# Fitting a nanobody to nuclear receptor 2C2-associated protein

The target was nuclear receptor 2C2-associated protein, a small eukaryotic protein. The site on it consisted mostly of loops, with several phenylalanines set among polar and charged side chains.

Target sequence: MTSVIKDASSIRVSSVLNRDVKQFGKKYMFDDDVETCWNSDSGLPQYVILDFTEPVHVNELRIKFQGGFVGKDCQVQASNGESEFTHVTDFYPEDINSLQVFKVNDFPKGSTKVKILFAGSTDFFGRITIYKLDLLGGVS

Starting nanobody (VHH): QLQLVESGGGLVQAGGSMRLSCAASGSLRPMDGGWHRQAPGKQRELVAAIFGGTLIYDDSVKGRFTISRDNTKNTVYLQMNSLKVEDTAVYYCARTVVTRPLRYYWGQGTQVTVSS

This is the structural model for those sequences.
């Protein structure tokens, strides 16, 4: 299984701190730079949505937060592009800085959209900070 | 570097008032501020926080405590009125700084003791 991030046709996030895409935008989750990150603005929920031109499957989520700005009560969701997002799995990150790995079981066939939903945050203002987000699986 | 200097704690009688201050020194400017407290044998809990125009208070302190800030002094304040014995705790200032990475900084804590 390999990263499917490179296969995404677009990636969207719920918000960016002060709308400052240059400093805090979504691309900093995928640049392999340990010093750059996506910083959301305040509010809940926060999310990341990936669109694909071909169906994908996801077996594993890898995510590195900044401690203090960690998602709580999180979900992986999927869509075939014609329907609303459906729940795939819950995950519960620890409030730590290290890379965390979560298994994704029973990922729906034919999925062309993946949503990572952060229903809560360890930050009282609902802010999320992510240094690295990776989805492992394949195109099929 | 950022240093947080907390002041204003001490002993006060129940029903009294006290103001805590948290000044950030150094070249970095925090974007928020908050106060947490930890009583003996208990977990640290949020008391109040401020970010932009949004204020958050724990239900146990609503109407009695007020958080505010002075951006010219890089300082956040916690005005505590109508103090109760159960407000006795070590109070910690927390501030977030936009750096690489974004981080919370914590003060060393200041004791607040409310006597009956």
């Amino acid at each position: 299984m390999t990263s499917v991030i490179k296969d995404a046709s677009s990636i969207r996030v719920s918000s960016v701190l002060n709308r400052d895409v240059k400093q805090f935008g979504k691309k900093y989750m995928f640049d392999d730079d340990v010093e750059t990150c996506w910083n959301s603005d305040s509010g809940l929920p926060q999310y990341v949505i990936l669109d694909f031109t071909e169906p994908v499957h996801v077996n594993e989520l890898r995510i590195k937060f900044q401690g203090g700005f960690v998602g709580k009560d999180c979900q992986v969701q999927a869509s075939n592009g014609e329907s609303e997002f459906t729940h795939v799995t819950d995950f519960y990150p620890e409030d730590i800085n290290s890379l965390q790995v979560f298994k994704v079981n029973d990922f729906p066939k034919g999925s062309t959209k993946v949503k990572i939903l952060f229903a809560g945050s360890t930050d009282f203002f609902g802010r999320i900070t992510i240094y690295k987000l990776d989805l492992l699986g394949g195109v099929s | 570097q950022l240093q947080l200097v907390e002041s204003g704690g001490g002993l006060v009688q129940a029903g009294g008032s006290m103001r805590l201050s948290c000044a950030a020194s150094g070249s970095l400017r925090p974007m928020d501020g908050g106060w947490h407290r930890q009583a003996p044998g208990k977990q640290r809990e949020l008391v109040a926080a401020i970010f932009g125009g949004t204020l958050i208070y724990d239900d146990s302190v609503k109407g009695r405590f007020t958080i505010s800030r002075d951006n010219t002094k890089n300082t956040v304040y916690l005005q505590m009125n109508s103090l109760k014995v159960e407000d006795t705790a070590v109070y910690y200032c927390a501030r977030t700084v936009v750096t690489r990475p974004l981080r919370y900084y914590w003060g060393q804590g200041t004791q607040v003791t409310v006597s009956s």

All structures and binding outcomes here were computed, not measured. Each mutant was made from the best design so far, called the reference, and compared with it. Numbering runs sequentially along each chain and follows no antibody scheme.

## 1. R100E

R100, in the binder's CDR3, only grazed target E35. With R100E in the sequence, predicted affinity was far lower. The mutant could not be placed reliably on the target, so repulsion between the two glutamates was only a plausible guess at the cause. The starting design remained the reference.

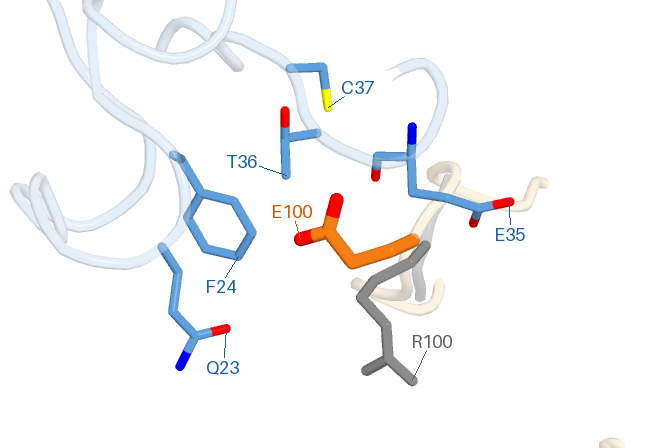
R100E near target Q23, F24 and E35, with the old side chain gray, the new one orange and target residues blue. Throughout, dashed lines are the polar contacts of just the one model drawn; only those that persist from model to model count as bonds in the text.

## 2. M31I + F51L

In CDR1, M31 rested on target L17, while F51 in CDR2 lay against target S42, F125 and R127. For M31I + F51L, the interface was predicted to bind better, and this mutant became the reference.

I31 just brushed target R127, L51 kept the F125 contact, and binder T96 and L102 gained packing against R127. Removing the ring may have let the binder settle around that arginine, though neither substitution could be credited alone.

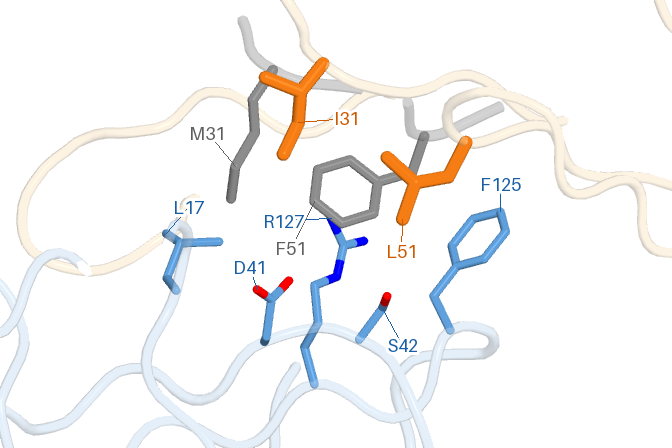
M31I + F51L with target L17, S42, F125 and R127.

## 3. L51V

The newly installed L51 leaned on target F125. L51V left the nanobody a far weaker predicted binder, and leucine stayed. No dependable bound structure emerged, but valine, being shorter and branched next to the backbone, may have fitted the ring poorly.

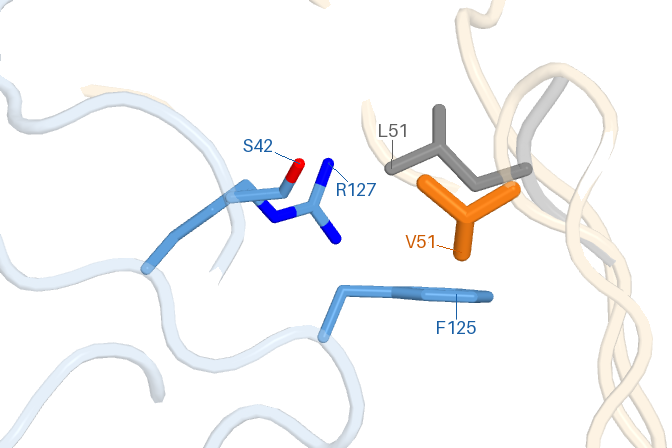
L51V laid onto the earlier design's pose, beside target S42, F125 and R127.

## 4. P101A

P101 in CDR3 sat against target Q66 and Y131. Once P101A was in place, computed affinity rose sharply, and the substitution was carried forward.

Alanine made only light contact with target C37, N39, Q66, T129 and Y131. However, binder R100 and L102 both gained backbone hydrogen bonds to target N39, while R100 gave up a bond to the backbone of target Q23. Proline restricts backbone shape, so removing it probably let the loop line up with N39.

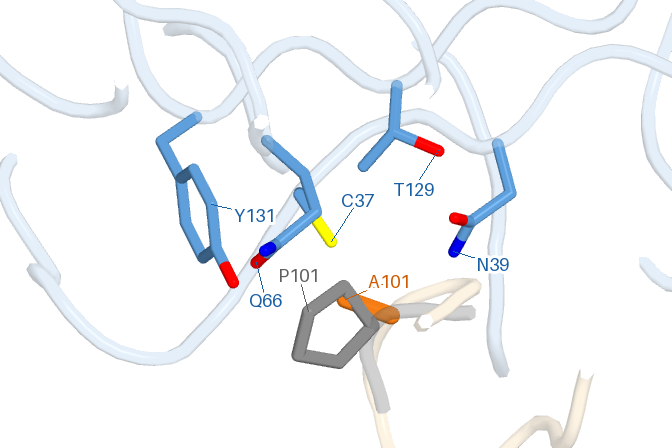
P101A among target C37, N39, Q66, T129 and Y131.

## 5. D32E + V98T

D32 in CDR1 formed a salt bridge with target R127, and V98 in CDR3 nestled against target L17 and F24. The D32E + V98T interface bound far worse in the model, and the pair was dropped.

E32 lay against target F125 without the bridge, while T98 kept valine's partners. Losing the charge pair was a likely cost, although a hydroxyl in a hydrophobic patch could also have hurt.

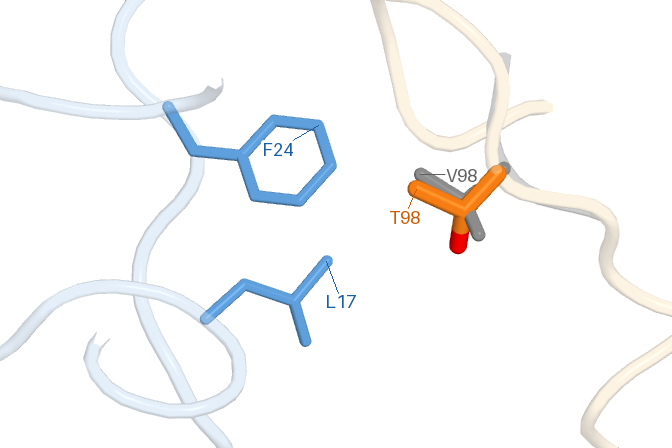
V98T beside target L17 and F24.

## 6. A101Q

Binder A101 lightly touched target C37, N39, Q66, T129 and Y131. A101Q made the nanobody a weaker predicted binder, so alanine was retained. Glutamine packed against target Q66 and hydrogen-bonded to Y131, but these contacts apparently did not repay the cost of confining a longer polar side chain.

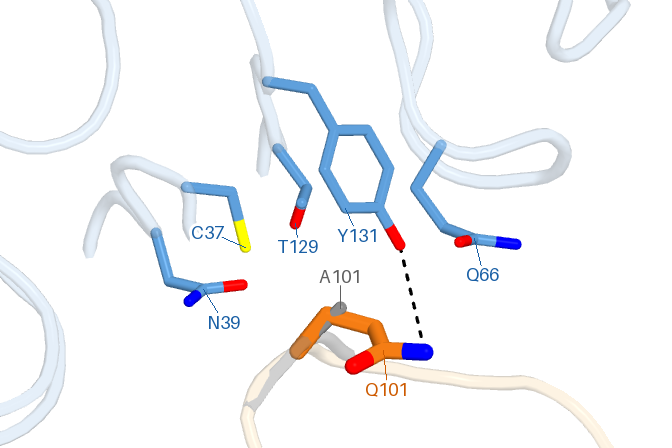
A101Q with target N39, Q66 and Y131.

## 7. I50T

I50 in CDR2 had only a glancing contact with target F125. With I50T, expected affinity was essentially unchanged, and the reference stood. Threonine touched the ring just as faintly, suggesting that this side chain contributed little to the interface.

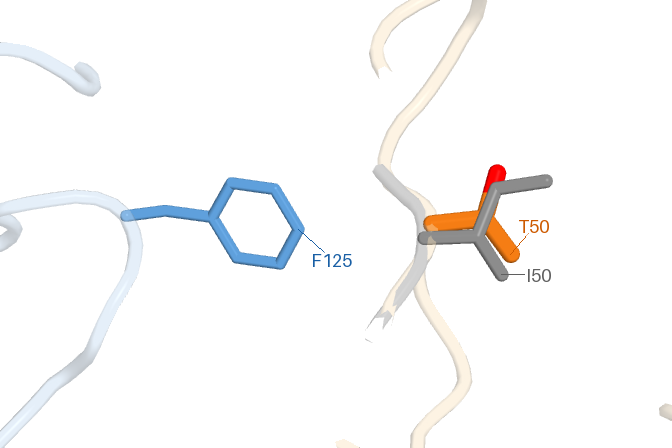
I50T near target F125.

## 8. I31W + L51Q

Binder I31 skimmed target R127, and L51 rested on target F125. For I31W + L51Q, modelled binding was far worse, and neither substitution was kept.

W31 reached target L17 and N18, while Q51 stayed on F125 and added a hydrogen bond to target S42. Those contacts did not explain the loss. The bulk of tryptophan or a polar amide beside the aromatic ring could have been responsible.

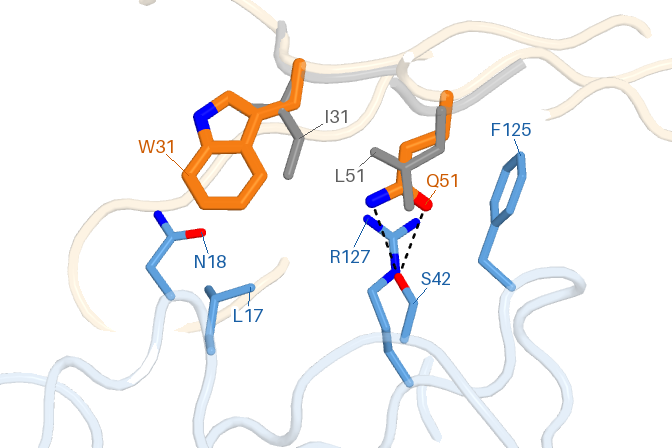
I31W + L51Q with target L17, N18, S42 and F125.

## 9. L102S

L102 in CDR3 contacted target L17, N39, F69 and R127, and its backbone hydrogen-bonded to N39. L102S left an about equally good predicted binder, and the reference kept leucine.

Serine preserved the backbone bond and the F69 contact and added its own hydrogen bond to N39, while binder A101 settled against target Y131. These gains may have balanced the lost hydrophobic packing.

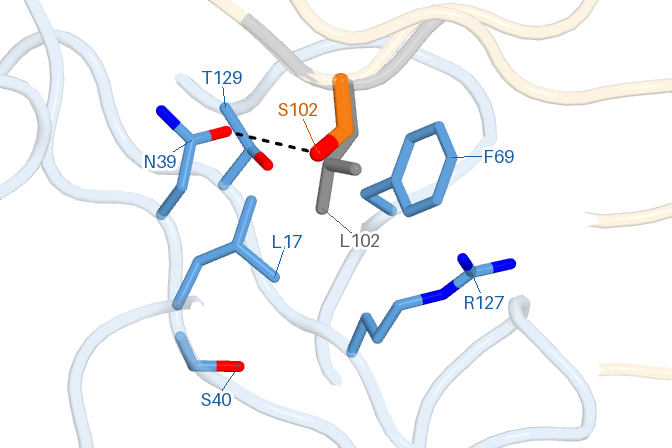
L102S among target L17, N39, F69 and R127.

## 10. I50V

Binder I50 lay just within reach of target F125. After I50V, computed affinity stayed about level, and isoleucine remained. Valine made the same marginal contact, so the missing methyl group probably had little to do with binding.

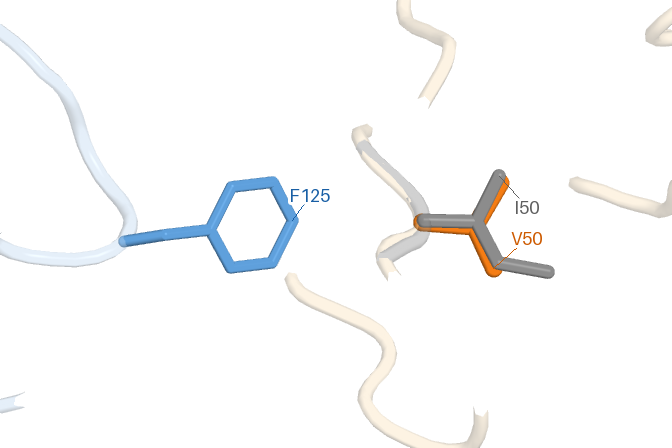
I50V beside target F125.

## 11. A101K + Y104R

Binder A101 brushed the target around Q66 and Y131. Y104, also in CDR3, covered target G68, F69 and D123 and hydrogen-bonded to D123. The A101K + Y104R interface was predicted to bind worse, and the pair was set aside.

K101 met target Q66 and bonded to Y131. R104 retained F69, bonded to the G68 backbone and formed a salt bridge with D123, but also brought positive charge close to target R127. Binder T96 lost its hydrogen bond to R127, and L102 its packing on target N39. Either repulsion or crowding at 101 might have outweighed the new bonds.

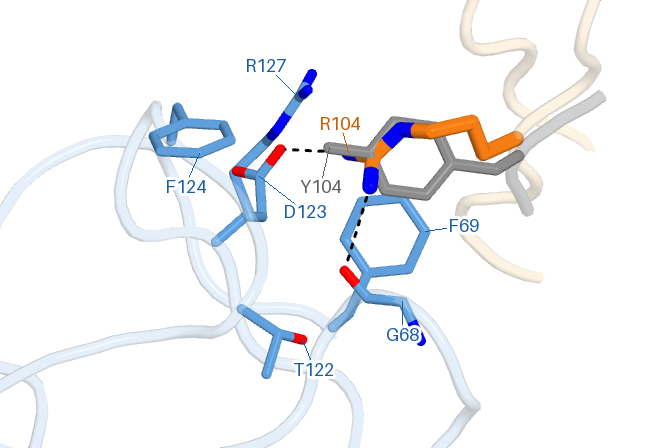
Y104R with target G68, F69, D123 and R127.

## 12. D32Y + L51V

Binder D32 paired with target R127, and L51 lay on target F125. D32Y + L51V produced a far weaker binder in the model, so the reference held.

Both new residues touched F125, but the salt bridge vanished, binder T54 came off F125, and I56 came off target F124. Since L51V alone had already caused a large predicted loss, the tyrosine's share was uncertain.

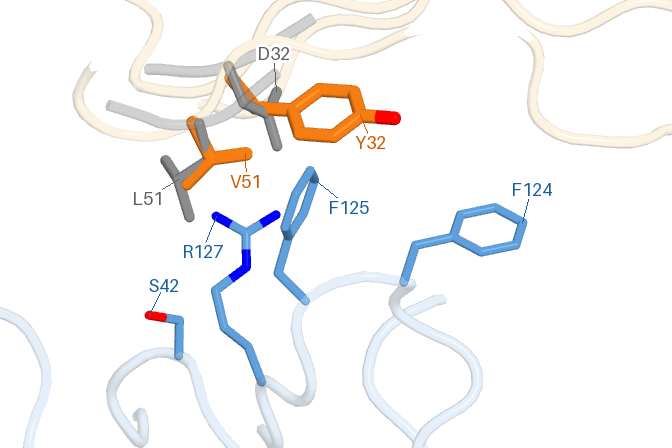
D32Y + L51V near target F124, F125 and R127.

## 13. Y104S

Binder Y104 spanned target G68, F69 and D123, with a hydrogen bond to the aspartate. With Y104S in place, predicted affinity hardly moved, and tyrosine was retained.

Serine only grazed F69, and binder T96 lost its hydrogen bond to target R127. No new contact explained this tolerance, so the lost interactions were perhaps worth less than they looked.

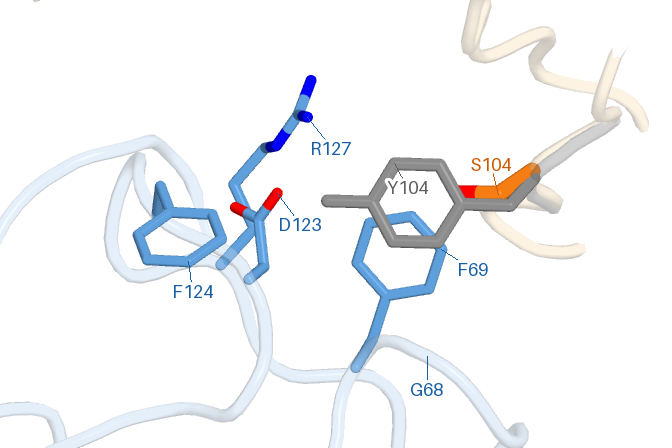
Y104S beside target G68, F69 and D123.

## 14. V98W + T99L

Binder V98 fitted against target L17 and F24, while its neighbour T99 scarcely reached F24. For V98W + T99L, the computed interface bound far worse, and both were discarded.

W98 kept the same partners, L99 skimmed target Q23 and F24, and binder L102 lost its packing against target N39. The added bulk may have shifted CDR3, though the two effects could not be separated.

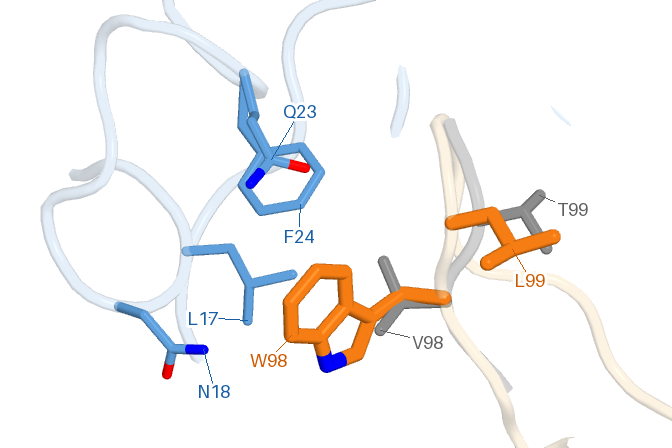
V98W + T99L with target L17, Q23 and F24.

## 15. D32E + L102T

Binder D32 held the salt bridge to target R127, and L102 touched target L17, N39, F69 and R127. D32E + L102T left a far weaker predicted binder and was not adopted.

E32 again traded the bridge for contact with target F125. T102 behaved like the earlier serine, bonding to N39 through backbone and side chain and touching F69, although binder T96 lost its own F69 contact. Because serine had been tolerated, D32E was the likelier cause.

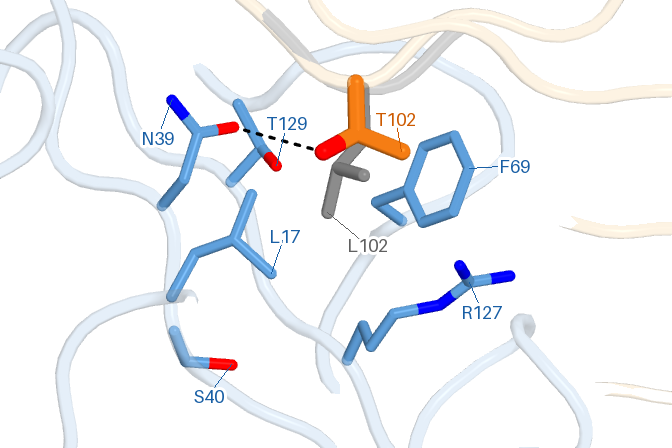
L102T among target L17, N39, F69 and R127.

## 16. A101Y

Binder A101 sat lightly against target C37, N39, Q66, T129 and Y131. Once A101Y was introduced, expected affinity fell steeply, and alanine stayed. Tyrosine leaned on target Q66, while binder L102 no longer packed against N39. The large ring probably pushed the loop out of its close fit.

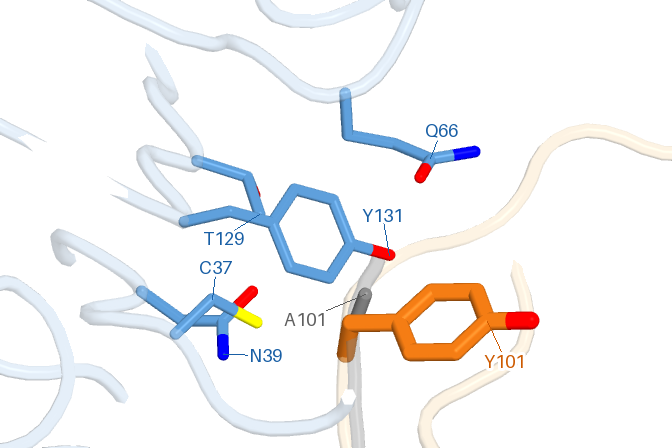
A101Y with target N39, Q66 and Y131.

## What this target wants from a binder

The best design was M31I + F51L + P101A, predicted to bind far better than the start, with a confidently modelled interface.

Final sequence: QLQLVESGGGLVQAGGSMRLSCAASGSLRPIDGGWHRQAPGKQRELVAAILGGTLIYDDSVKGRFTISRDNTKNTVYLQMNSLKVEDTAVYYCARTVVTRALRYYWGQGTQVTVSS

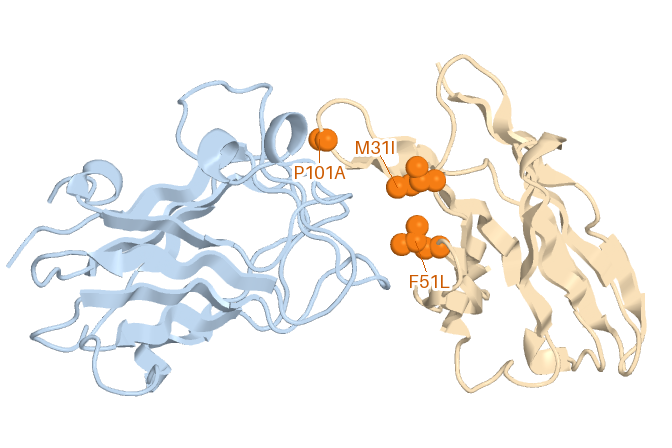
The final complex, with the target pale blue, the binder pale orange and side chains that differ from the start as orange spheres.

The predictions favored a largely hydrophobic cover over target F124 and F125, supplied by binder framework residues H36 and L46 and by A49, L51, T54 and I56 in CDR2. Of these, only position 51 was varied. Leucine there did best, alongside isoleucine at 31, and valine was costly.

They also favored aspartate at binder position 32, opposite target R127. Every replacement, even glutamate, lost the salt bridge and fared far worse, although each came with a second substitution.

In CDR3, the clearest preference was for alanine at 101, which apparently let the backbone at 100 and 102 bond to target N39. Proline and larger side chains at 101 were disfavored, as was glutamate at 100. Compact, nonpolar V98 seemed to suit target L17 and F24, on the evidence of double mutants only.

Binder T96, L102 and Y104 surrounded target F69, yet 102 and 104 each accepted serine, and peripheral position 50 accepted threonine or valine. Overall, the predictions favored preserving the hydrophobic cover, the salt bridge and the close backbone fit over adding larger side chains, even ones that made new hydrogen bonds.